The target, a DUF47 family protein from a Euryarchaeota archaeon: MRKDVDMFDRMGGRRKITDRLFPVKYDFYAMLREQADHTVRGVASFISWLERGDLSDPIELVREEQSADDFRHLMEDRLMEAFTTPFDRQDIYQLSRQVDYILNHCLSTSIEMRAFKVYPNGPIMRMSQAIMEGIKEISGAVHVMERDNLLAEAMIADMRRWEREIDSIYVEAMVDAFQNEDPITILKEREIYRHLRDAGKMLSVTLDILHRIIVGIP

The starting minibinder, of 63 residues: SRFRLTKDEIRELVKAMAKSDNSDAVDDVLLKVILAPRRAASSGGDSEAARKAFVDAVLELLS

Co-folded model of the target and the binder:
């Protein structure tokens, strides 16, 4: 049974002088749970921003994205320091990057919507809500996978569901966008829809990595 | 000399553009589709043949 030493130090505690003399153990399962929580909050802030509907400065979303990105860098630093990891280092690294990339697409969407003055619409809301459902599914599996890998696997059994749903919304949104007589408006809307579609692809990539991790847990 | 694509034709093109790795071809197709006439599609056989030829040519660019 491995002791949970220095749980608070892994998130933001100052390292003590004695840590330089002895190996420091990191709880990567806990760190992945924390990163998933950051991402869920970030996507929630994006959806709240969309619901306001006024294209205001997305201050909360920017802050959440920066916090998630800082945590990802902390994870990467600790992966370089750790002597052992609970599973493949590359899988920890890739899962962390892919989860952060989803939030990055949400931020890019908000920035471009403001720049192009593309207001929230039905397709934007529906694709964004599907992204939230996908990230909640990822977070749920991450939260249980250490203690119950069979439950975690069952939670993500259909790894392509959310990408398929988002692709369907994207295709119909683009069909409707091409009805516009103004080419510039079509191009602006396409850029917004493409960001959200790309986030859907990242959900599937993330779920593939997560599935590989889960089935490798003894 | 231009014509309006049906929603089903646009849907086929959107799916093909989304799957293509050739970004230059996708940009070319996107501009061709955007600049197509916005008039209602004619029901005549020549109009349907012209739309089919356009869709086939554009899909070839994406392959």
């Amino acid at each position: 049974m491995r002791k949970d030493v220095d749980m608070f130090d892994r998130m933001g505690g100052r390292r003590k002088i004695t840590d330089r003399l002895f190996p420091v153990k990191y709880d990567f399962y806990a760190m992945l749970r924390e990163q998933a929580d950051h991402t869920v909050r970030g996507v929630a802030s994006f959806i709240s921003w969309l619901e306001r509907g006024d294209l205001s400065d997305p201050i909360e979303l920017v802050r959440e994205e920066q916090s998630a990105d800082d945590f990802r860098h902390l994870m990467e630093d600790r992966l370089m320091e750790a002597f052992t990891t609970p599973f493949d280092r590359q899988d920890i690294y890739q899962l962390s990057r892919q989860v952060d990339y989803i939030l990055n697409h949400c931020l890019s969407t908000s920035i471009e919507m403001r720049a192009f003055k593309v207001y929230p619409n039905g397709p934007i809301m529906r694709m964004s809500q599907a992204i939230m459902e996908g990230i909640k599914e990822i977070s749920g599996a991450v939260h249980v996978m250490e203690r119950d890998n069979l439950l975690a696997e069952a939670m993500i059994a259909d790894m392509r569901r959310w990408e398929r749903e988002i692709d369907s919304i994207y295709v119909e949104a683009m069909v409707d966008a091409f009805q516009n007589e103004d080419p510039i408006t079509i191009l602006k809307e396409r850029e917004i829809y493409r960001h959200l579609r790309d986030a859907g692809k990242m959900l599937s990539v993330t779920l593939d990595i997560l599935h590989r991790i889960i089935v490798g847990i003894p | 000399s231009r014509f309006r694509l049906t929603k089903d034709e646009i849907r086929e093109l959107v799916k093909a553009m989304a799957k293509s790795d050739n970004s230059d071809a996708v940009d070319d197709v996107l501009l061709k589709v955007i600049l197509a006439p916005r008039r209602a599609a004619s029901s005549g056989g020549d109009s349907e043949a012209a739309r089919k030829a356009f869709v086939d040519a554009v899909l070839e660019l994406l392959s």

The site is a mostly helical surface of the target, running from Asp167 to Arg197. The binder's first helix lies against target Val171, Met174 and Val175, and its second against Pro183, Ile186, Leu187 and Arg190. Target Phe178 meets both helices, while Glu172 and the loop residue Glu181 offer negative charges. None of these binders has been made or assayed, so all structures and outcomes are computed. Each candidate carries one edit to the current lead, initially the starting design.

From what the model says, p.Asp27Glu likely diminishes binding. Binder Asp27, in the second helix, has no steady contact with the target, and the glutamate version cannot be placed with confidence. The edit keeps the charge and adds only a methylene group, and the contacts do not explain its cost.

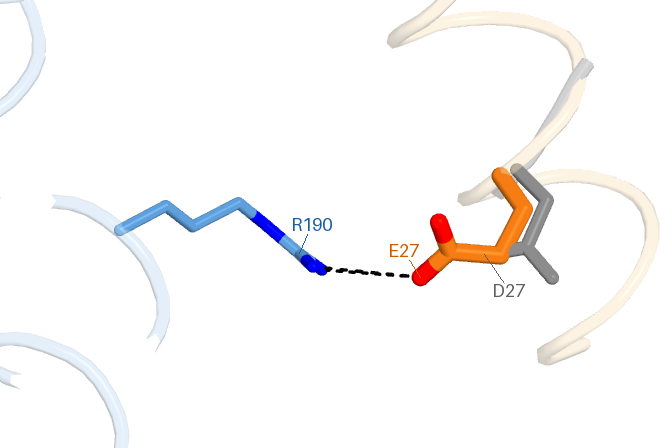
The p.Asp27Glu edit near target Arg190, with the old side chain gray, the new one orange and target residues blue. Dashes in these pictures mark polar contacts in a single prediction; the text goes by what most predictions agree on, which may be fewer bonds.

Carrying p.Val33Ile, the predicted complex appears about as stable as that of the current lead. Valine and isoleucine at this second-helix position both rest on target Phe178. The extra carbon seems to be tolerated without finding a new partner, and Val33 stays.

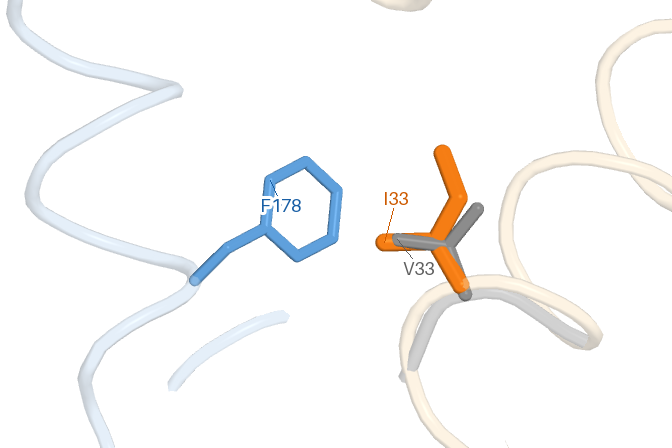
The p.Val33Ile edit beside target Phe178.

The computed outcome of p.Val26Ala is a less stable complex. Binder Val26, also in the second helix, only grazes target Arg190. Alanine makes no steady contact, and the salt bridge from binder Arg38 to target Glu181 disappears as well. That distant loss suggests that valine helps position the helix.

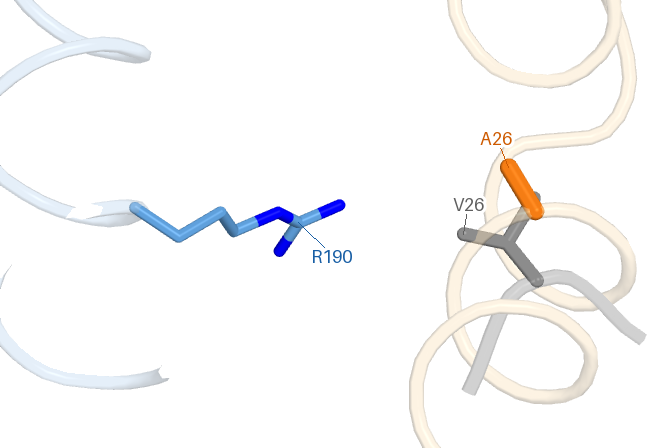
The p.Val26Ala edit near target Arg190.

After p.Leu30Ser, the binder is expected to bind more loosely. Its Leu30 reaches from the second helix to target Phe178, Leu187 and Arg190, whereas serine yields no reliable model of the complex. A small polar side chain probably cannot cover this largely hydrophobic patch.

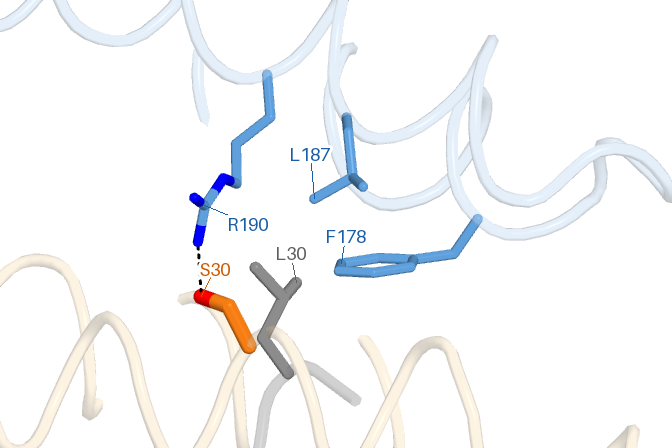
The p.Leu30Ser edit with target Phe178, Leu187 and Arg190.

If p.Arg38Tyr is introduced, the predicted verdict for binding is improvement. In the second helix, Arg38 forms a salt bridge with target Glu181. Tyrosine instead hydrogen-bonds to that residue's backbone and packs against target Pro183. Aromatic rings sit well on proline, and this pairing, together with the hydrogen bond, may be worth more than a flexible charge pair. This candidate becomes the current lead, and Tyr38 is carried forward.

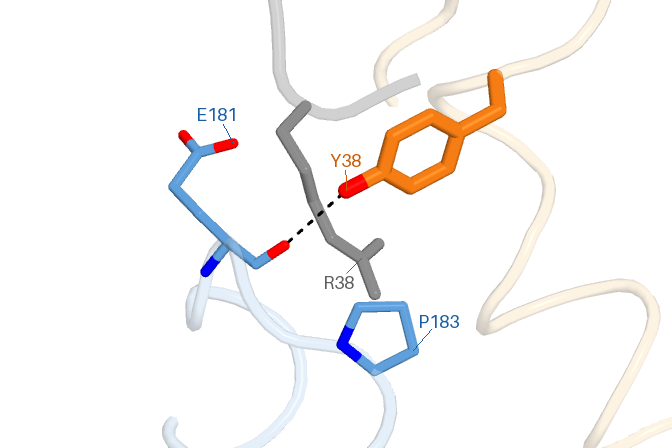
The p.Arg38Tyr edit with target Glu181 and Pro183, the old binder laid onto the new pose.

Introducing p.Leu30Phe decreases the binder's predicted affinity. In the current lead, Leu30 contacts target Phe178 and Arg190, and phenylalanine adds Ile186 and Leu187. Binder Asp27 gains a salt bridge to Arg190, but binder Arg11 loses its packing on target Val171. The ring may fit only by shifting the binder. With serine also unfavorable, the position seems to suit a medium-sized hydrophobic residue.

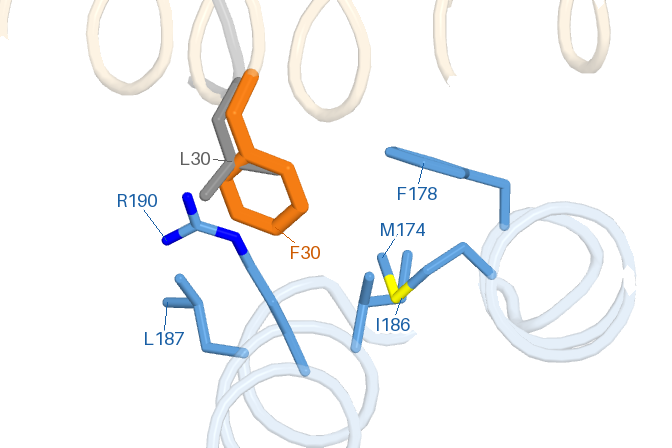
The p.Leu30Phe edit among target Phe178, Ile186, Leu187 and Arg190.

According to the model, p.Val14Met likely weakens binding. Val14, in the binder's first helix, sits against target Val171, Met174 and Phe178. Methionine keeps Val171 and Met174 but exchanges Phe178 for Tyr170. Elsewhere, binder Arg11 gains packing on target Glu172, and binder Asp27 pairs with target Arg190. These gains apparently do not make up for the loss of valine's compact fit against Phe178.

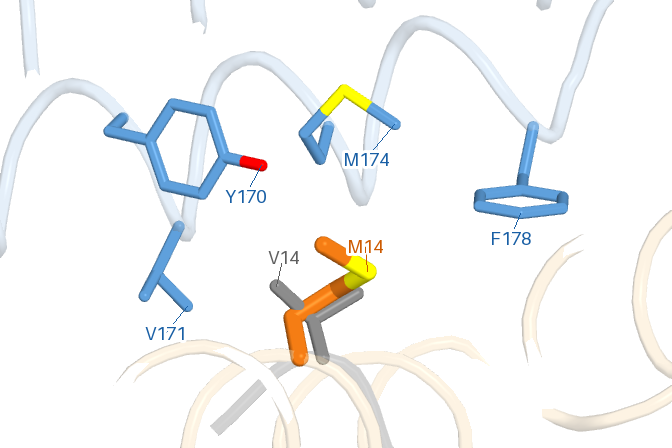
The p.Val14Met edit with target Tyr170, Val171, Met174 and Phe178.

With p.Arg11Met, the modelled complex appears far less stable than that of the current lead. Arg11, in the first helix, lies across target Val171 and Val175 and ends in a salt bridge with Glu172. Methionine leaves the binder's placement uncertain. It offers a nonpolar chain but lacks the guanidinium group, which may be what secures this residue to Glu172.

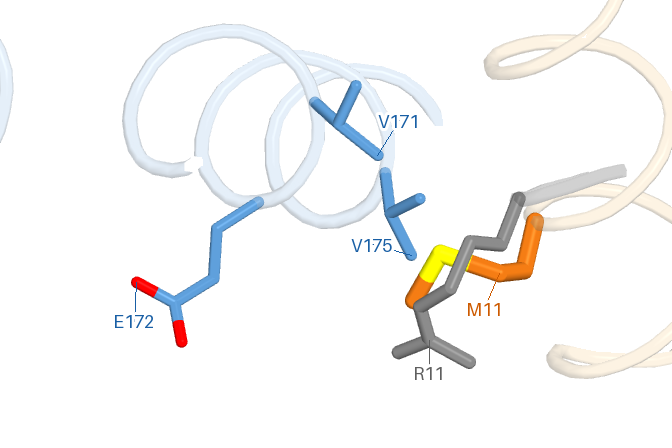
The p.Arg11Met edit with target Val171, Glu172 and Val175.

The predicted outcome of p.Val26Leu is strong destabilization of the complex. Leucine gives up valine's faint touch on target Arg190, and binder Arg11 no longer packs on target Val171. As with alanine, a contact is lost far from the edit, hinting that position 26 affects how the binder is seated.

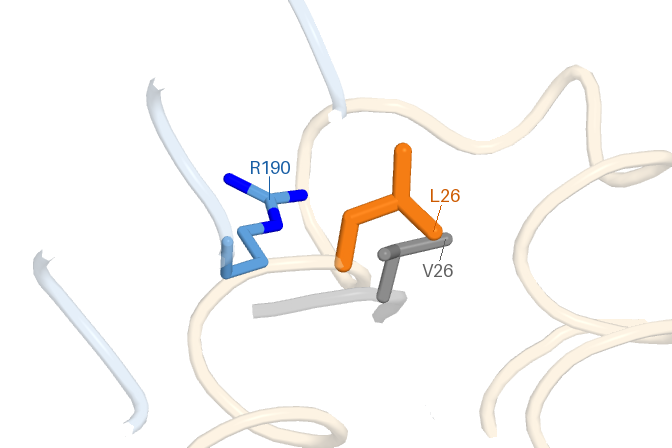
The p.Val26Leu edit near target Arg190.

After p.Ile34Trp, the binder likely binds much more loosely. Ile34, in its second helix, nestles among target Phe178, Pro183, Ile186 and Leu187. No dependable pose emerges with tryptophan, whose rigid indole is probably too large for this hydrophobic hollow.

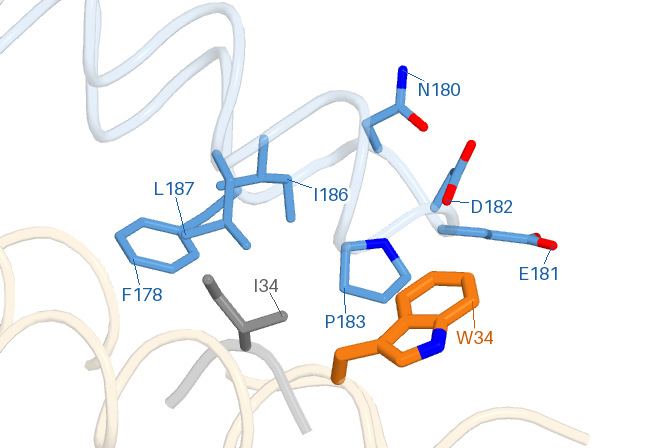
The p.Ile34Trp edit among target Phe178, Pro183, Ile186 and Leu187.

For p.Arg11Lys, the computed verdict is severe impairment of binding. Lysine preserves the positive charge, yet gives no trustworthy pose in which to recover arginine's contacts with target Val171, Glu172 and Val175. Charge alone therefore seems insufficient. Arginine's longer reach and its flat tip, able to donate several hydrogen bonds, may both matter.

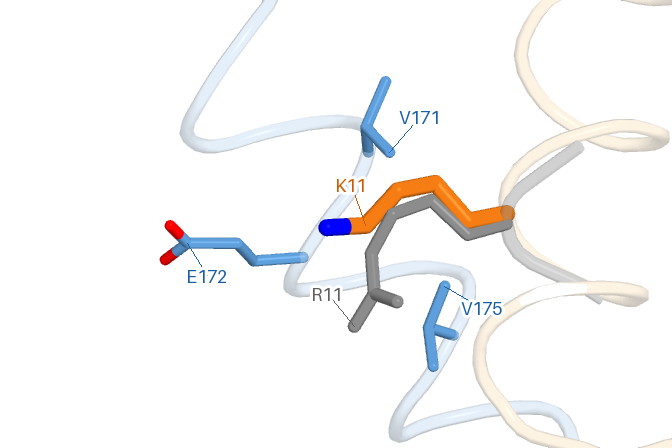
The p.Arg11Lys edit with target Val171, Glu172 and Val175.

Introducing p.Ile10Gln lowers the predicted affinity. Ile10, in the binder's first helix, covers target Val175 and Phe178. Glutamine keeps Phe178 and forms a hydrogen bond with target Gln179, but both it and binder Arg11 lose contact with Val175. The polar bond seems a poor exchange for that hydrophobic packing.

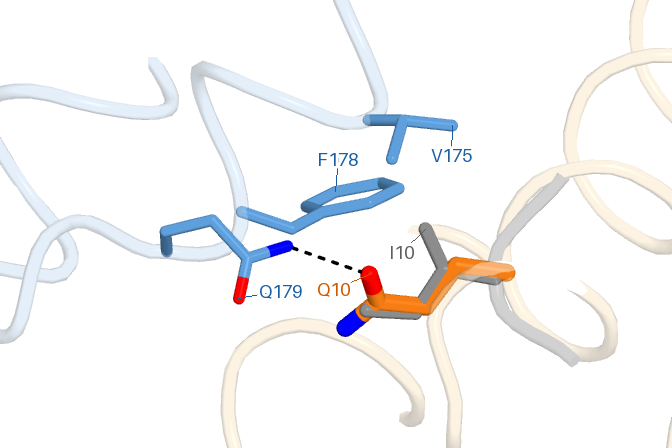
The p.Ile10Gln edit with target Val175, Phe178 and Gln179.

The model suggests that p.Ile10Val diminishes binding. Valine touches target Val175 and Phe178 just as isoleucine does, so the change is not explained by which residues meet. Being one carbon smaller, it may fill the space less completely. Both edits here point to a need for isoleucine's full nonpolar bulk.

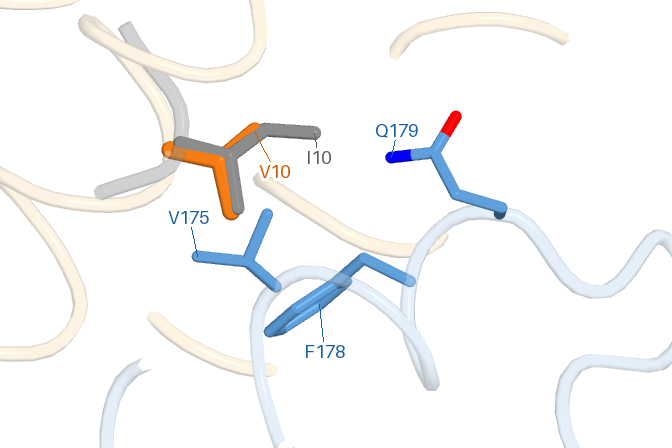
The p.Ile10Val edit with target Val175, Phe178 and Gln179.

Carrying p.Val26Phe, the predicted complex appears much less stable than that of the current lead. Valine's marginal contact with target Arg190 gives way to an unresolved binding pose. Smaller and larger replacements all fare worse, which suggests that valine's particular shape matters, although its direct contacts do not reveal why.

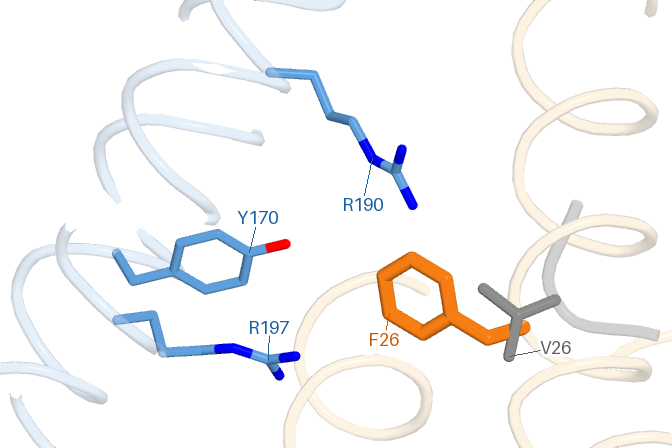
The p.Val26Phe edit near target Tyr170, Arg190 and Arg197.

The modelled outcome of p.Tyr38Trp is a destabilized complex. Tryptophan holds no steady contact with the target, losing both the hydrogen bond to the Glu181 backbone and the packing on Pro183. An aromatic ring alone does not seem enough; tyrosine's size and hydroxyl group probably suit this spot together.

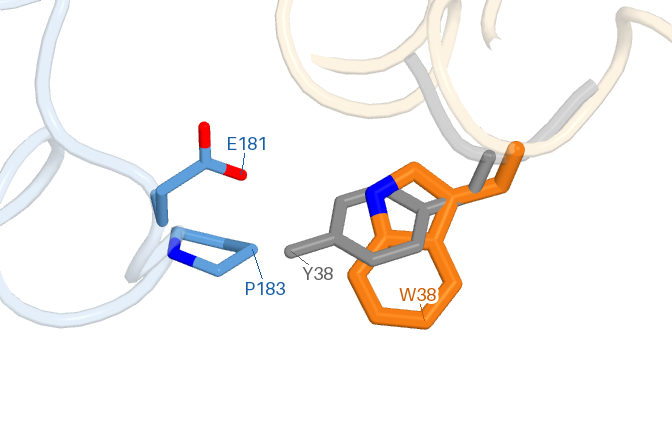
The p.Tyr38Trp edit with target Glu181 and Pro183.

After p.Arg11Phe, the binder is predicted to bind far more loosely. Arginine's packing on target Val171 and Val175 and its salt bridge to Glu172 are replaced by a complex too uncertain to interpret. Phenylalanine, like methionine and lysine, supplies only part of what arginine offers, so the site appears to need both a long chain and a guanidinium tip.

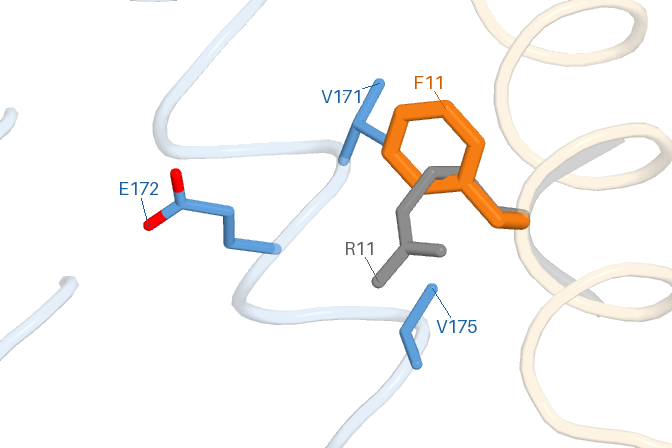
The p.Arg11Phe edit with target Val171, Glu172 and Val175.

If p.Ala18Glu is introduced, the expected verdict for binding is impairment. In the current lead, first-helix Ala18 merely brushes target Arg197 and Lys201. Glutamate packs against target Tyr170 and forms a salt bridge with Arg197, so the contacts alone would suggest a gain. Stripping water from a carboxylate beside the aromatic ring may cost more than the bridge returns.

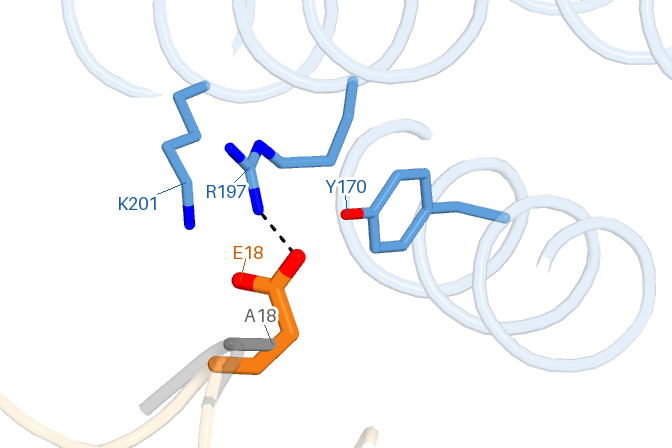
The p.Ala18Glu edit with target Tyr170, Arg197 and Lys201.

Introducing p.Ala18Met greatly increases the predicted affinity. Where alanine scarcely reaches the target, methionine packs against Asp167, Tyr170, Val171 and Arg197, with a backbone hydrogen bond to Arg197. Its flexible, uncharged side chain probably covers the nonpolar parts of this surface without glutamate's desolvation cost. This candidate becomes the current lead.

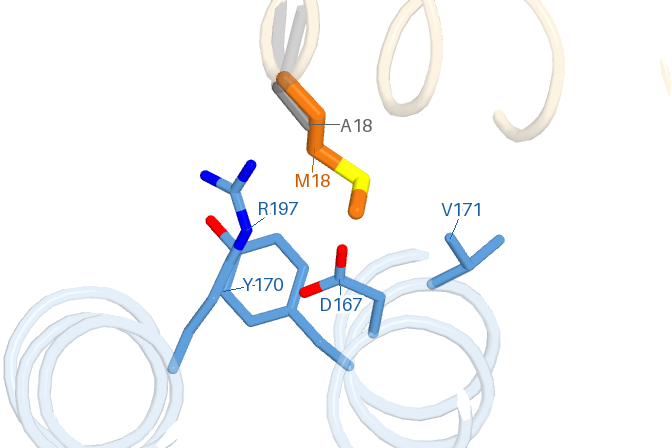
The p.Ala18Met edit with target Asp167, Tyr170, Val171 and Arg197.

The best design overall carries p.Arg38Tyr and p.Ala18Met. It is predicted to bind far better than the starting design, with a confidently modelled interface.

Its sequence: SRFRLTKDEIRELVKAMMKSDNSDAVDDVLLKVILAPYRAASSGGDSEAARKAFVDAVLELLS

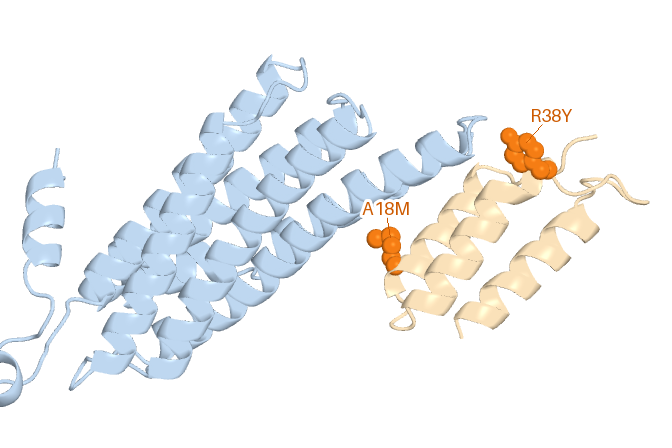
The whole final complex, with the target pale blue, the binder pale orange and the changed side chains, Met18 and Tyr38, as orange spheres.

Against this target, the predictions favor a closely fitted aliphatic cluster around its Phe178: binder Ile10, Val14, Leu30 and Ile34, with valine or isoleucine at 33. They favor arginine specifically at 11, crossing target Val171 and Val175 to reach Glu172. Binder Lys7 and Lys15 also pack on this target helix but were not varied. Flanking the cluster, the preferred residues are a long, uncharged methionine at 18, against target Tyr170 and its neighbors, and a tyrosine at 38, serving both Pro183 and the Glu181 backbone.

The predictions disfavor polar or smaller residues at binder positions 10 and 30, bulkier ones at 14, 30 and 34, glutamate at 18 and tryptophan at 38. They also favor keeping Val26 and Asp27, despite how little these touch the target. A new salt bridge or hydrogen bond does not by itself improve predicted binding here; the gains come with added packing that leaves the central cluster in place.